The target is the BPSL0067 family protein from Neptunomonas phycophila.

Target sequence: MSDGHFVYTKVKSLEGKPKVFGGQCAGLVQWYTKVGKADTWREGIQVRGNASEIVSGTAVATFENGVYPNRSHGNHAALYISQDSQGIWVMDQWTSKPSISKRKMLFRGKNSDGSFVDPSNNGDALSVIIHE

Starting antibody Fv, with heavy (H:) and light (L:) chains each numbered sequentially: VH: EVQLQESGPSLVKPSQTLSLTCSVTGDSITNHEWSWIRKFPGNKLEYMGYIEFHGDTDYHPSLKSRISITRDTSKNQYYLQLNSVTTEDTATYYCASLPQGVWGAGTTVTVSS VL: DIVLTQSPATLSVTPGDSVSLSCRASQSIIRDLHWYQQKSHESPRLLIKYAKTLISGIPSRFSGSGSGTDFTLSINSVETEDFGMYFCQQSNDDIDTFGGGTKLEIK

The two are predicted to dock like this:
């Protein structure tokens, strides 16, 4: 029972497959889950430290003030796989990436102003996508 | 409510192709992933493979050379084909959507000359 | 190929007993482990998903625990309708596997 989470259970089968839905990061989660358009996304629970509440294949993204930013860089969306003390494994794509593949987004913390360091490459910046 | 019903022959001769149909009611088959699972004599369950939301498939490694799962979205049905069957393919065959926890009633297929 | 090993193979109990069924994975499946009940001549019935999440309509005497490689299905105070086969299933790999089952039978 997903508590409003959006899940693609076959997430590991995506390794090495051609990019989908225009090849941008948001397109992956929009293609493989019912997450819908990015302007409907709201910030759910933070991924780091909440592995017991988040199953493999859950759509996750970076958020600013509870919403997915409407800009061309500094944001990210992906399918969650797992986490450890160093970072979060995700399945993702982006325009210049050759194919869909997994990667580990290391925990990189926050800048002095409270914003996340390099959010698109920072596991600390990931929260579950919900609608509310 | 989503319901699944298997249909097809109950007896198939060795070397022939086993063909089964799963008819789905209560939702569109394009909204979920769907699988075929079989239960052998002796109660061993085997996940044979799946077809997911967009029609992509994958199969158990031991079956890849002789299995095909397809769908017809206009009929809301998906299909199993298993080529070159032997008596070791005798089993009860289920269609299912495991994430939804829904299963068909199962259909027993005997492979015998 | 992820192997799930269930133990014991058979568990004989009296109604009212509390029992635990084990499922052990050959590699970490995190918590992508699900439990099914199957009675004679019936389809499998999902009881627990993702190790611990009880399915709506399943009695609260069923519970699940574990993560990584070791998982347990617990039945608190077995009732006569609980006798049958119990299977674990993993979804950590996209091609799922099932355990060999535990038969819960009346002593």
């Amino acid at each position: 029972m997903s508590d409003g989470h959006f899940v693609y259970t076959k997430v590991k089968s995506l390794e090495g497959k051609p990019k989908v839905f225009g090849g941008q990061c948001a397109g992956l989660v929009q293609w493989y889950t019912k997450v819908g358009k990015a302007d409907t996304w709201r910030e759910g629970i933070q991924v780091r430290g909440n592995a017991s509440e988040i199953v493999s294949g859950t759509a996750v993204a970076t958020f600013e003030n509870g919403v997915y930013p409407n800009r061309s860089h500094g944001n990210h969306a992906a399918l969650y796989i797992s986490q450890d003390s160093q970072g979060i494994w995700v399945m993702d794509q982006w325009t210049s990436k050759p194919s869909i593949s997994k990667r580990k987004m290391l925990f990189r913390g926050k800048n002095s102003d409270g914003s996340f360091v390099d959010p698109s490459n920072n596991g600390d910046a990931l929260s579950v996508i919900i609608h509310e | 409510e989503v319901q699944l019903q298997e249909s097809g022959p109950s007896l198939v001769k060795p070397s022939q192709t086993l063909s089964l149909t799963c008819s789905v009611t209560g939702d569109s088959i394009t909204n979920h992933e769907w699988s075929w699972i079989r239960k052998f004599p002796g109660n061993k369950l085997e996940y044979m493979g799946y077809i997911e939301f967009h029609g992509d498939t994958d199969y158990h490694p031991s079956l890849k050379s002789r299995i095909s799962i397809t769908r017809d979205t206009s009929k809301n049905q998906y299909y199993l084909q298993l080529n070159s069957v032997t008596t070791e393919d005798t089993a009860t065959y289920y269609c299912a959507s495991l994430p939804q926890g829904v299963w068909g009633a199962g259909t027993t297929v005997t492979v015998s000359s | 190929d992820i192997v799930l090993t269930q133990s014991p193979a058979t568990l004989s109990v009296t109604p009212g007993d509390s029992v635990s069924l084990s499922c052990r994975a050959s590699q970490s499946i995190i918590r992508d482990l699900h439990w099914y009940q199957q009675k004679s001549h019936e389809s499998p019935r999902l009881l627990i998903k993702y190790a611990k999440t009880l399915i709506s309509g399943i009695p609260s005497r069923f519970s699940g625990s574990g993560s990584g490689t070791d998982f347990t299905l617990s039945i608190n105070s077995v009732e006569t309708e609980d006798f049958g086969m119990y299977f674990c299933q993993q979804s950590n790999d996209d091609i799922d596997t099932f355990g060999g089952g535990t038969k819960l039978e009346i002593k």

All structures and effects on binding described here come from computed models of the complex, not from measurements.

## Mutant 1

H:p.Glu33Asp with H:p.Asp56Ser ranks far worse than the starting design. In CDR-H1, H:Glu33 hydrogen-bonds to target Thr9 and forms a salt bridge with target Lys10, while H:Asp56 in CDR-H2 pairs with target Lys17. The mutant cannot be placed reliably on the target. Aspartate keeps the charge but may lack the reach, and serine removes a charge, so either edit could be responsible.

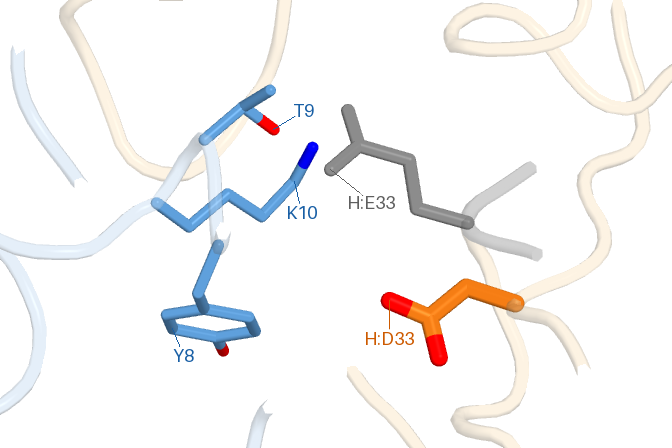
H:p.Glu33Asp, with the old side chain in gray, the new one in orange, and target Tyr8, Thr9 and Lys10 in blue. Here and below, any dashes link polar atoms that lie close in one sampled model; some don't hold up in repeat predictions, and the text doesn't count them.

## Mutant 2

Combining L:p.Arg31Tyr and L:p.Asp96Leu makes binding far less likely than for the start, by the model. L:Arg31 in CDR-L1 originally hydrogen-bonds to the backbone of target Ala51 and Ser52, and L:Asp96 in CDR-L3 forms another salt bridge with target Lys10. No dependable arrangement emerges for the mutant. Leucine cannot balance the lysine's charge, a plausible cause, though this pair does not isolate it.

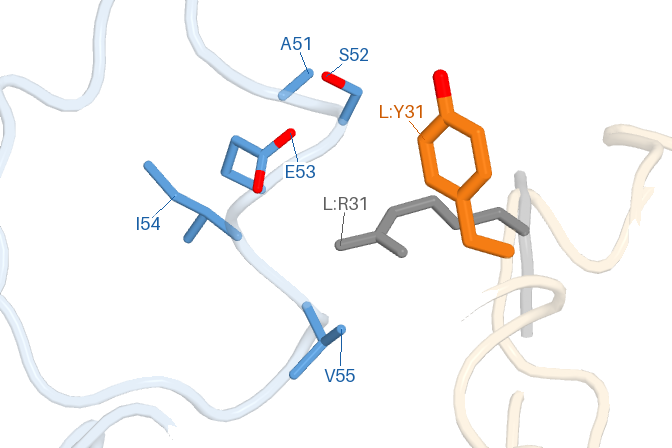
L:p.Arg31Tyr beside the target stretch from Ala51 to Val55.

## Mutant 3

With H:p.Tyr50Lys and L:p.Thr53Asn, the design ranks far worse than the start. H:Tyr50 in CDR-H2 lies against target Lys10, whereas L:Thr53 in CDR-L2 only grazes target Met1. The new contacts are uncertain, but replacing a ring beside a lysine with another lysine could both remove packing and introduce repulsion.

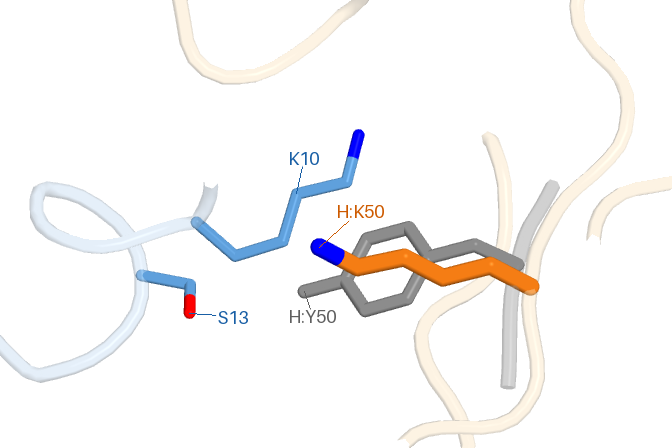
H:p.Tyr50Lys, overlaid on the earlier design's pose, near target Lys10 and Ser13.

## Mutant 4

H:p.Tyr50Asp plus L:p.Asp32Asn also ranks far worse. L:Asp32 in CDR-L1 has only marginal contact with target Ser56 to lose, while H:Tyr50 supports target Lys10. An acid near that lysine might seem attractive, yet the model finds no trustworthy placement. Aspartate may be too small to replace the ring's broad surface.

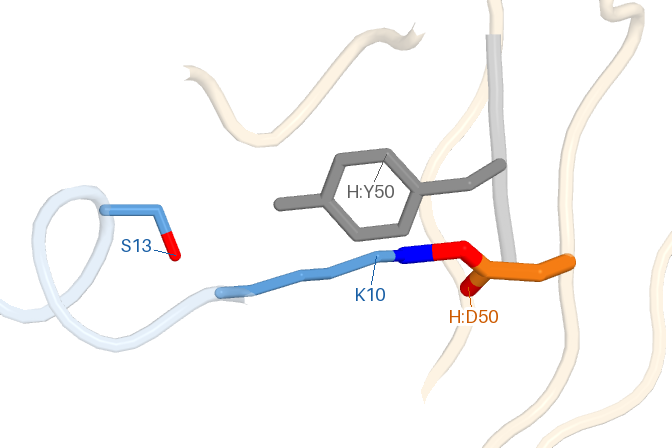
H:p.Tyr50Asp with target Lys10 and Ser13.

## Mutant 5

The pair H:p.Tyr50Phe and L:p.Tyr50Ile is far less likely to bind, by the model. The first edit removes just a hydroxyl beside target Lys10. The second replaces the CDR-L2 ring resting on target Val55 with a smaller, branched side chain. Without a reliable complex, the contacts cannot tell us which loss matters. The start remains the running best.

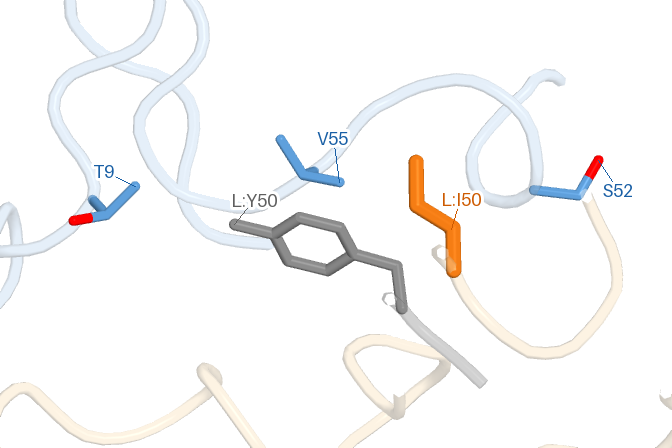
L:p.Tyr50Ile among target Thr9, Ser52 and Val55.

## Mutant 6

H:p.Phe53Leu with L:p.Ile30Asp ranks better, and both edits enter the running best. In CDR-H2, H:Phe53 sits against target Tyr8 and Tyr32, and leucine keeps the Tyr8 contact. In CDR-L1, L:Ile30 brushes target Ser82, while aspartate has no persistent partner. The salt bridge from H:Asp56 to target Lys17 also disappears, suggesting that it is dispensable. These losses do not explain the improvement.

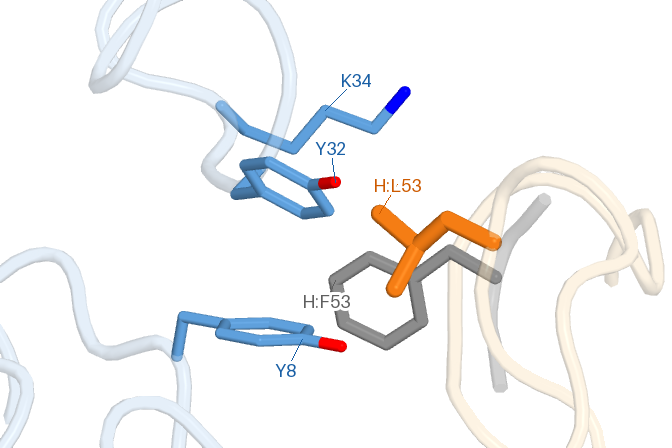
H:p.Phe53Leu near target Tyr8, Tyr32 and Lys34.

## Mutant 7

On its own, L:p.Asp94Thr is more likely to bind than the running best, by the model, and is carried forward. L:Asp94 in CDR-L3 contacts target Lys10, Lys12 and Ser13. Threonine retains the hydrogen bond from its own backbone to Lys10 and still leans on Ser13, but gives up the other packing and a bond to the Ser13 backbone. The gain is not evident from contacts; perhaps a neutral, branched residue suits this acidic binder loop better.

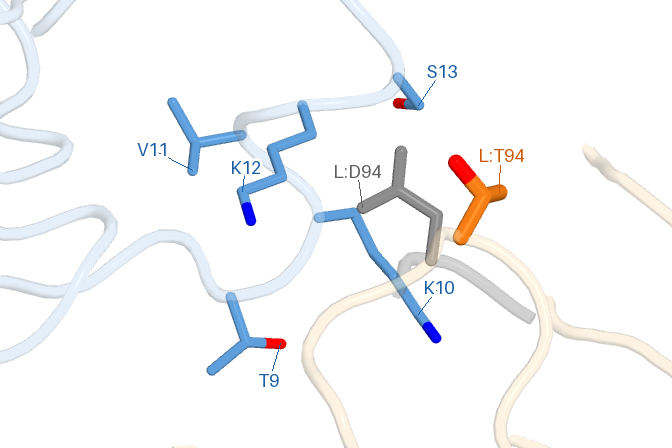
L:p.Asp94Thr along target residues Thr9 to Ser13.

## Mutant 8

L:p.Tyr50Glu ranks worse than the running best. Glutamate still meets target Val55. Elsewhere, H:Glu33 recovers its salt bridge to target Lys10, which the running best lacks, H:Glu52 hydrogen-bonds to target Tyr8, and H:His54 contacts target Tyr32. These additions do not compensate, probably because a charged side chain covers a hydrophobic valine less well than an aromatic ring does.

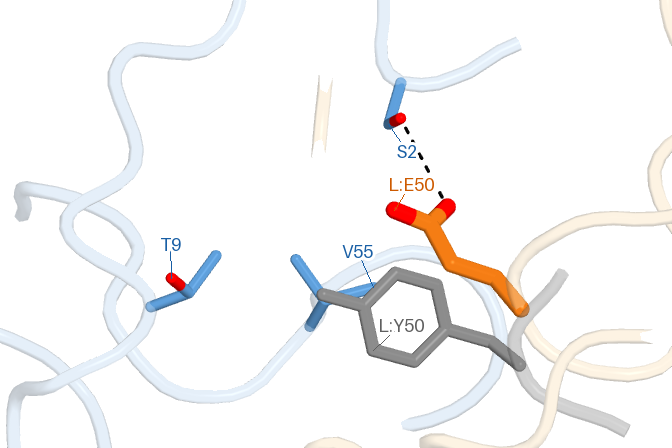
L:p.Tyr50Glu with target Ser2, Thr9 and Val55.

## Mutant 9

Together, H:p.Ile29Val and L:p.Tyr50Glu rank far worse than the running best. Again L:Glu50 keeps contact with target Val55, and the H:Glu33 salt bridge returns. Neither H:Ile29 nor its replacement in CDR-H1 steadily touches the target. The larger drop than in mutant 8 suggests an indirect cost of valine here, which the contacts do not reveal.

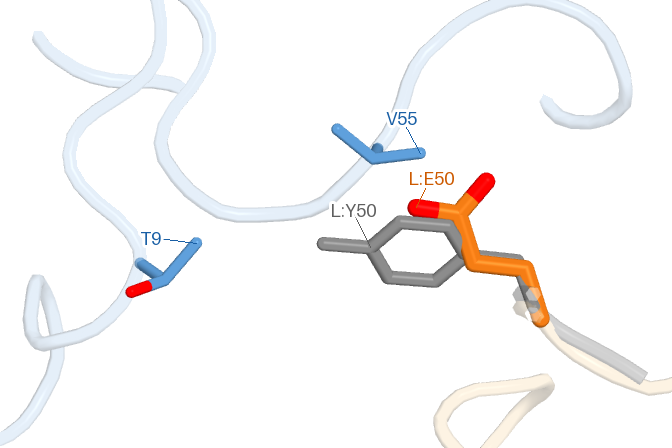
L:p.Tyr50Glu beside target Thr9 and Val55.

## Mutant 10

H:p.Tyr50Arg and L:p.Tyr50Asp leave the design far less likely to bind, by the model. H:Arg50 still lies along target Lys10 but brings a like charge close, and L:Asp50 scarcely reaches target Val55. Hydrogen bonds from H:Glu33 to target Thr9 and from framework H:Tyr47 to target Lys10 vanish, while H:Leu53 shifts from target Tyr8 to Thr33 and Lys34. Repulsion and lost packing may both contribute.

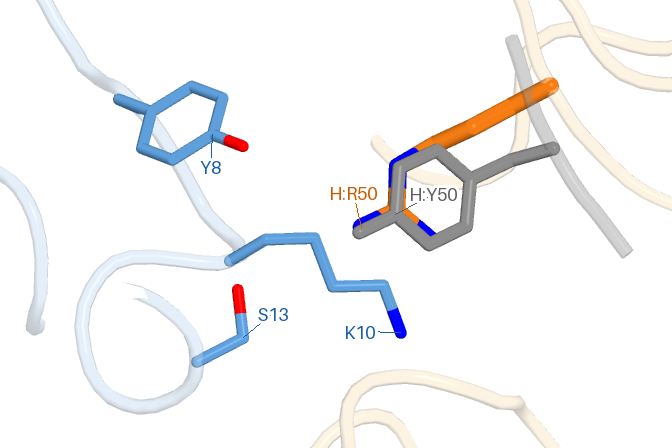
H:p.Tyr50Arg near target Tyr8, Lys10 and Ser13.

## Mutant 11

The neighboring edits L:p.Arg31Leu and L:p.Asp32Tyr rank worse. In the running best, L:Arg31 hydrogen-bonds to the backbone of target Ala51, Ser52 and Ile54; leucine merely skims Ser52. L:Tyr32 turns the aspartate's faint contacts into packing against target Val55 and Ser56, with a bond to the Ser56 backbone. The H:Glu33 salt bridge also returns. New contacts evidently do not guarantee a better rank, and neither edit can be blamed alone.

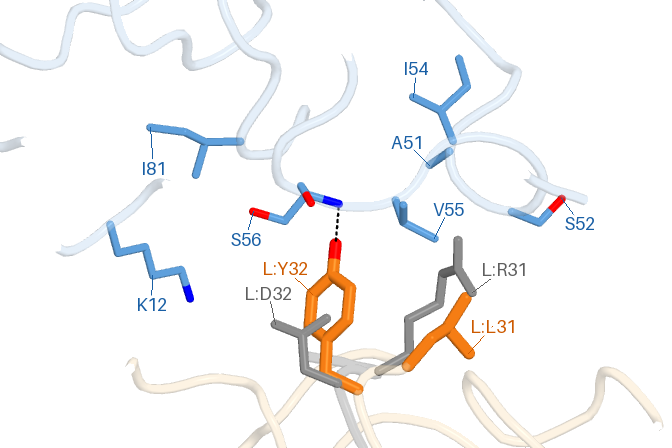
L:p.Arg31Leu and L:p.Asp32Tyr facing target Ala51, Ser52, Ile54, Val55 and Ser56.

## Mutant 12

H:p.Glu52Asp with L:p.Arg31Met ranks better and becomes the running best. In CDR-H2, H:Glu52 rests against target Tyr8, and the shorter aspartate keeps that contact while adding a hydrogen bond. L:Met31 loses the arginine's bonds to the target backbone and makes no lasting contact, so those bonds appear nonessential. A better-placed carboxylate could explain the gain, although the edits are not tested separately.

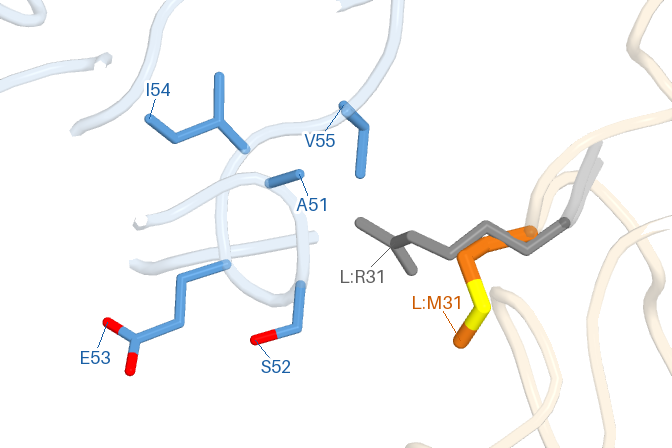
L:p.Arg31Met beside target residues Ala51 to Val55.

## Mutant 13

Adding H:p.Ile29Val and H:p.Gln100Leu leaves the rank about the same, and neither edit is kept. These CDR-H1 and CDR-H3 positions have no sustained target contact before or after. Any cost of H:Val29 suggested by mutant 9 therefore seems to depend on the surrounding sequence.

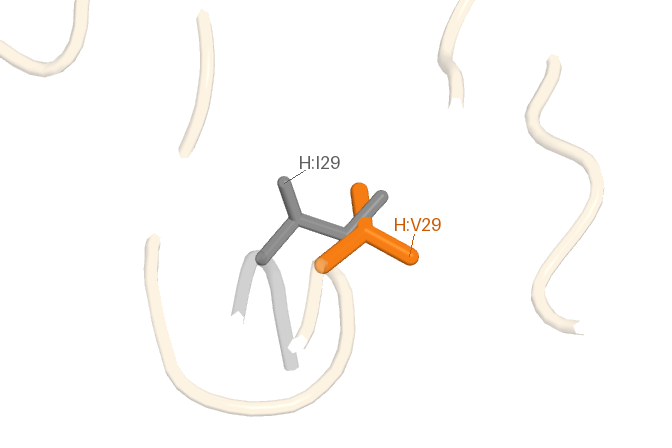
H:p.Ile29Val, with no target residue near enough to be drawn.

## Mutant 14

L:p.Tyr50Glu, now made on the updated running best, is less likely to bind, by the model. Like tyrosine, glutamate touches target Val55, and it also contacts target Met1 and hydrogen-bonds to its backbone. Chain ends are often mobile, so this bond may be a poor exchange for the ring.

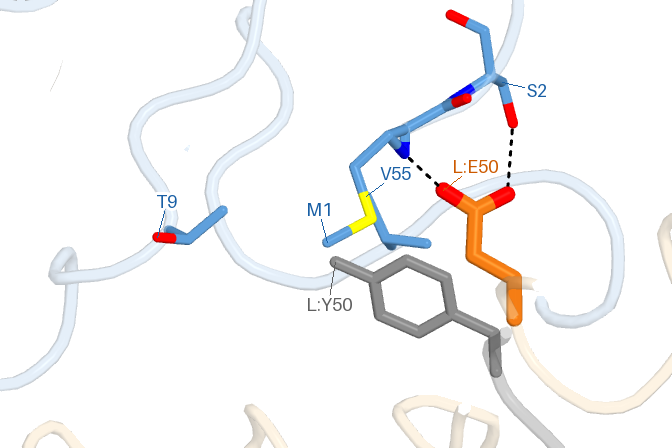
L:p.Tyr50Glu with target Met1, Ser2, Thr9 and Val55.

## Mutant 15

Pairing H:p.His32Asp with L:p.Tyr50Glu gives a worse rank. The CDR-H1 position makes no stable target contact with either side chain. L:Glu50 stays against target Val55 but now lies near target Asp3, where like charges may repel. L:Asp32 gains a hydrogen bond to target Ser56, while H:Leu53 loses a contact with target Tyr32 that the running best has regained. Replacement of the ring by a charge is common to every L:Glu50 mutant.

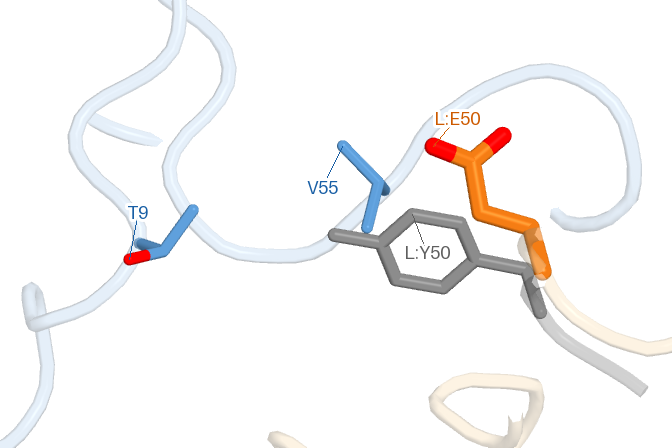
L:p.Tyr50Glu next to target Thr9 and Val55.

## Mutant 16

The single edit L:p.Asp96Gln ranks far worse than the running best. Aspartate forms a salt bridge with target Lys10, and with glutamine the model cannot settle on a binding arrangement. An amide can accept hydrogen bonds, but this side chain is longer and uncharged, so polarity alone seems insufficient.

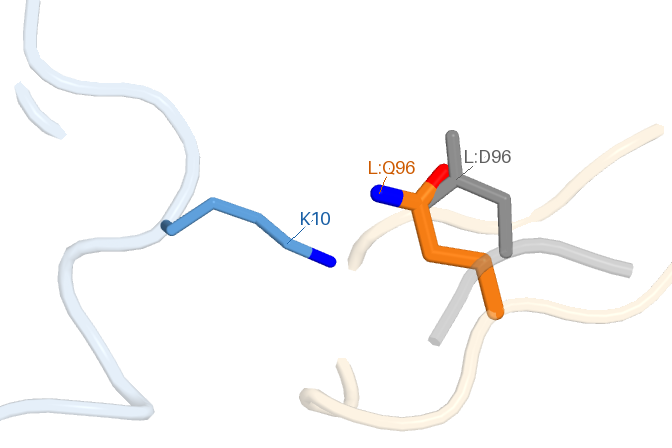
L:p.Asp96Gln and target Lys10.

## Mutant 17

L:p.Asp96Leu alone makes binding far less likely, by the model. The salt bridge gives way to a glancing contact with target Lys10, which also loses its packing against H:Glu33 and its bond to the L:Thr94 backbone. New contacts with target Tyr8, Thr9 and Lys12 do not make up for this. Since leucine is roughly aspartate's shape, the missing charge is the likeliest cause.

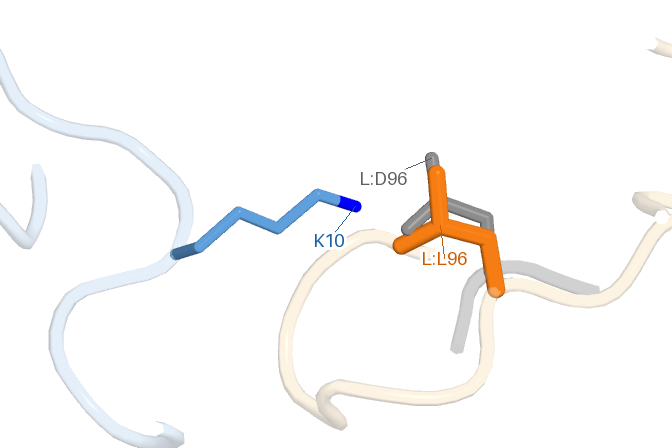
L:p.Asp96Leu beside target Lys10.

## The final design

The overall best is mutant 12, which ranks far better than the start and has a confidently predicted interface. It carries H:p.Glu52Asp, H:p.Phe53Leu, L:p.Ile30Asp, L:p.Arg31Met and L:p.Asp94Thr.

Final sequence: VH: EVQLQESGPSLVKPSQTLSLTCSVTGDSITNHEWSWIRKFPGNKLEYMGYIDLHGDTDYHPSLKSRISITRDTSKNQYYLQLNSVTTEDTATYYCASLPQGVWGAGTTVTVSS VL: DIVLTQSPATLSVTPGDSVSLSCRASQSIDMDLHWYQQKSHESPRLLIKYAKTLISGIPSRFSGSGSGTDFTLSINSVETEDFGMYFCQQSNDTIDTFGGGTKLEIK

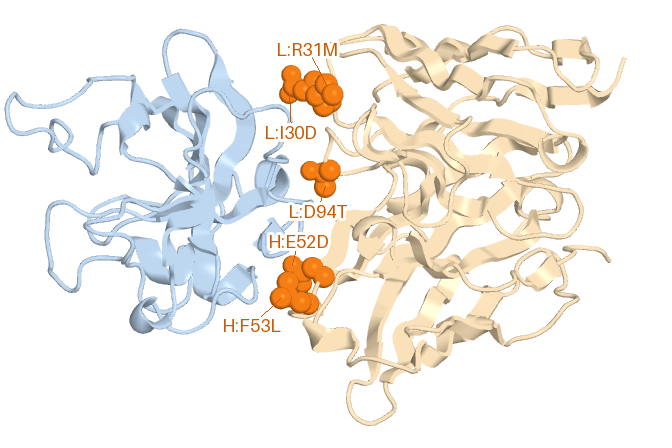
The whole final complex, with the target in pale blue, the binder in pale orange and side chains that differ from the start as orange spheres.

## What the target wants

The predictions favor a binder that surrounds target Lys10 with acids and aromatic rings. The clearest requirement is the negative charge of L:Asp96. H:Glu33 supplies another salt bridge, H:Tyr47 a hydrogen bond and H:Tyr50 a packing surface, although H:Glu33 and H:Tyr50 are tested only in paired edits and H:Tyr47 is never varied. Nearby, L:Thr94 binds the lysine through its backbone and is preferred to aspartate.

Around this center, the models favor the ring of L:Tyr50 against target Val55 and, on evidence from paired edits, the short acid H:Asp52 and hydrophobic H:Leu53 at target Tyr8. The unedited H:Asn31, H:His54 and L:Asn92 add hydrogen bonds to target Lys34, Trp31 and Lys12, respectively, while H:Pro99 rests on target Thr9.

The predictions argue against neutralizing L:Asp96 or putting an acid in place of L:Tyr50. With less certainty, they also discourage shortening H:Glu33 or replacing H:Tyr50, including with a positive charge beside target Lys10.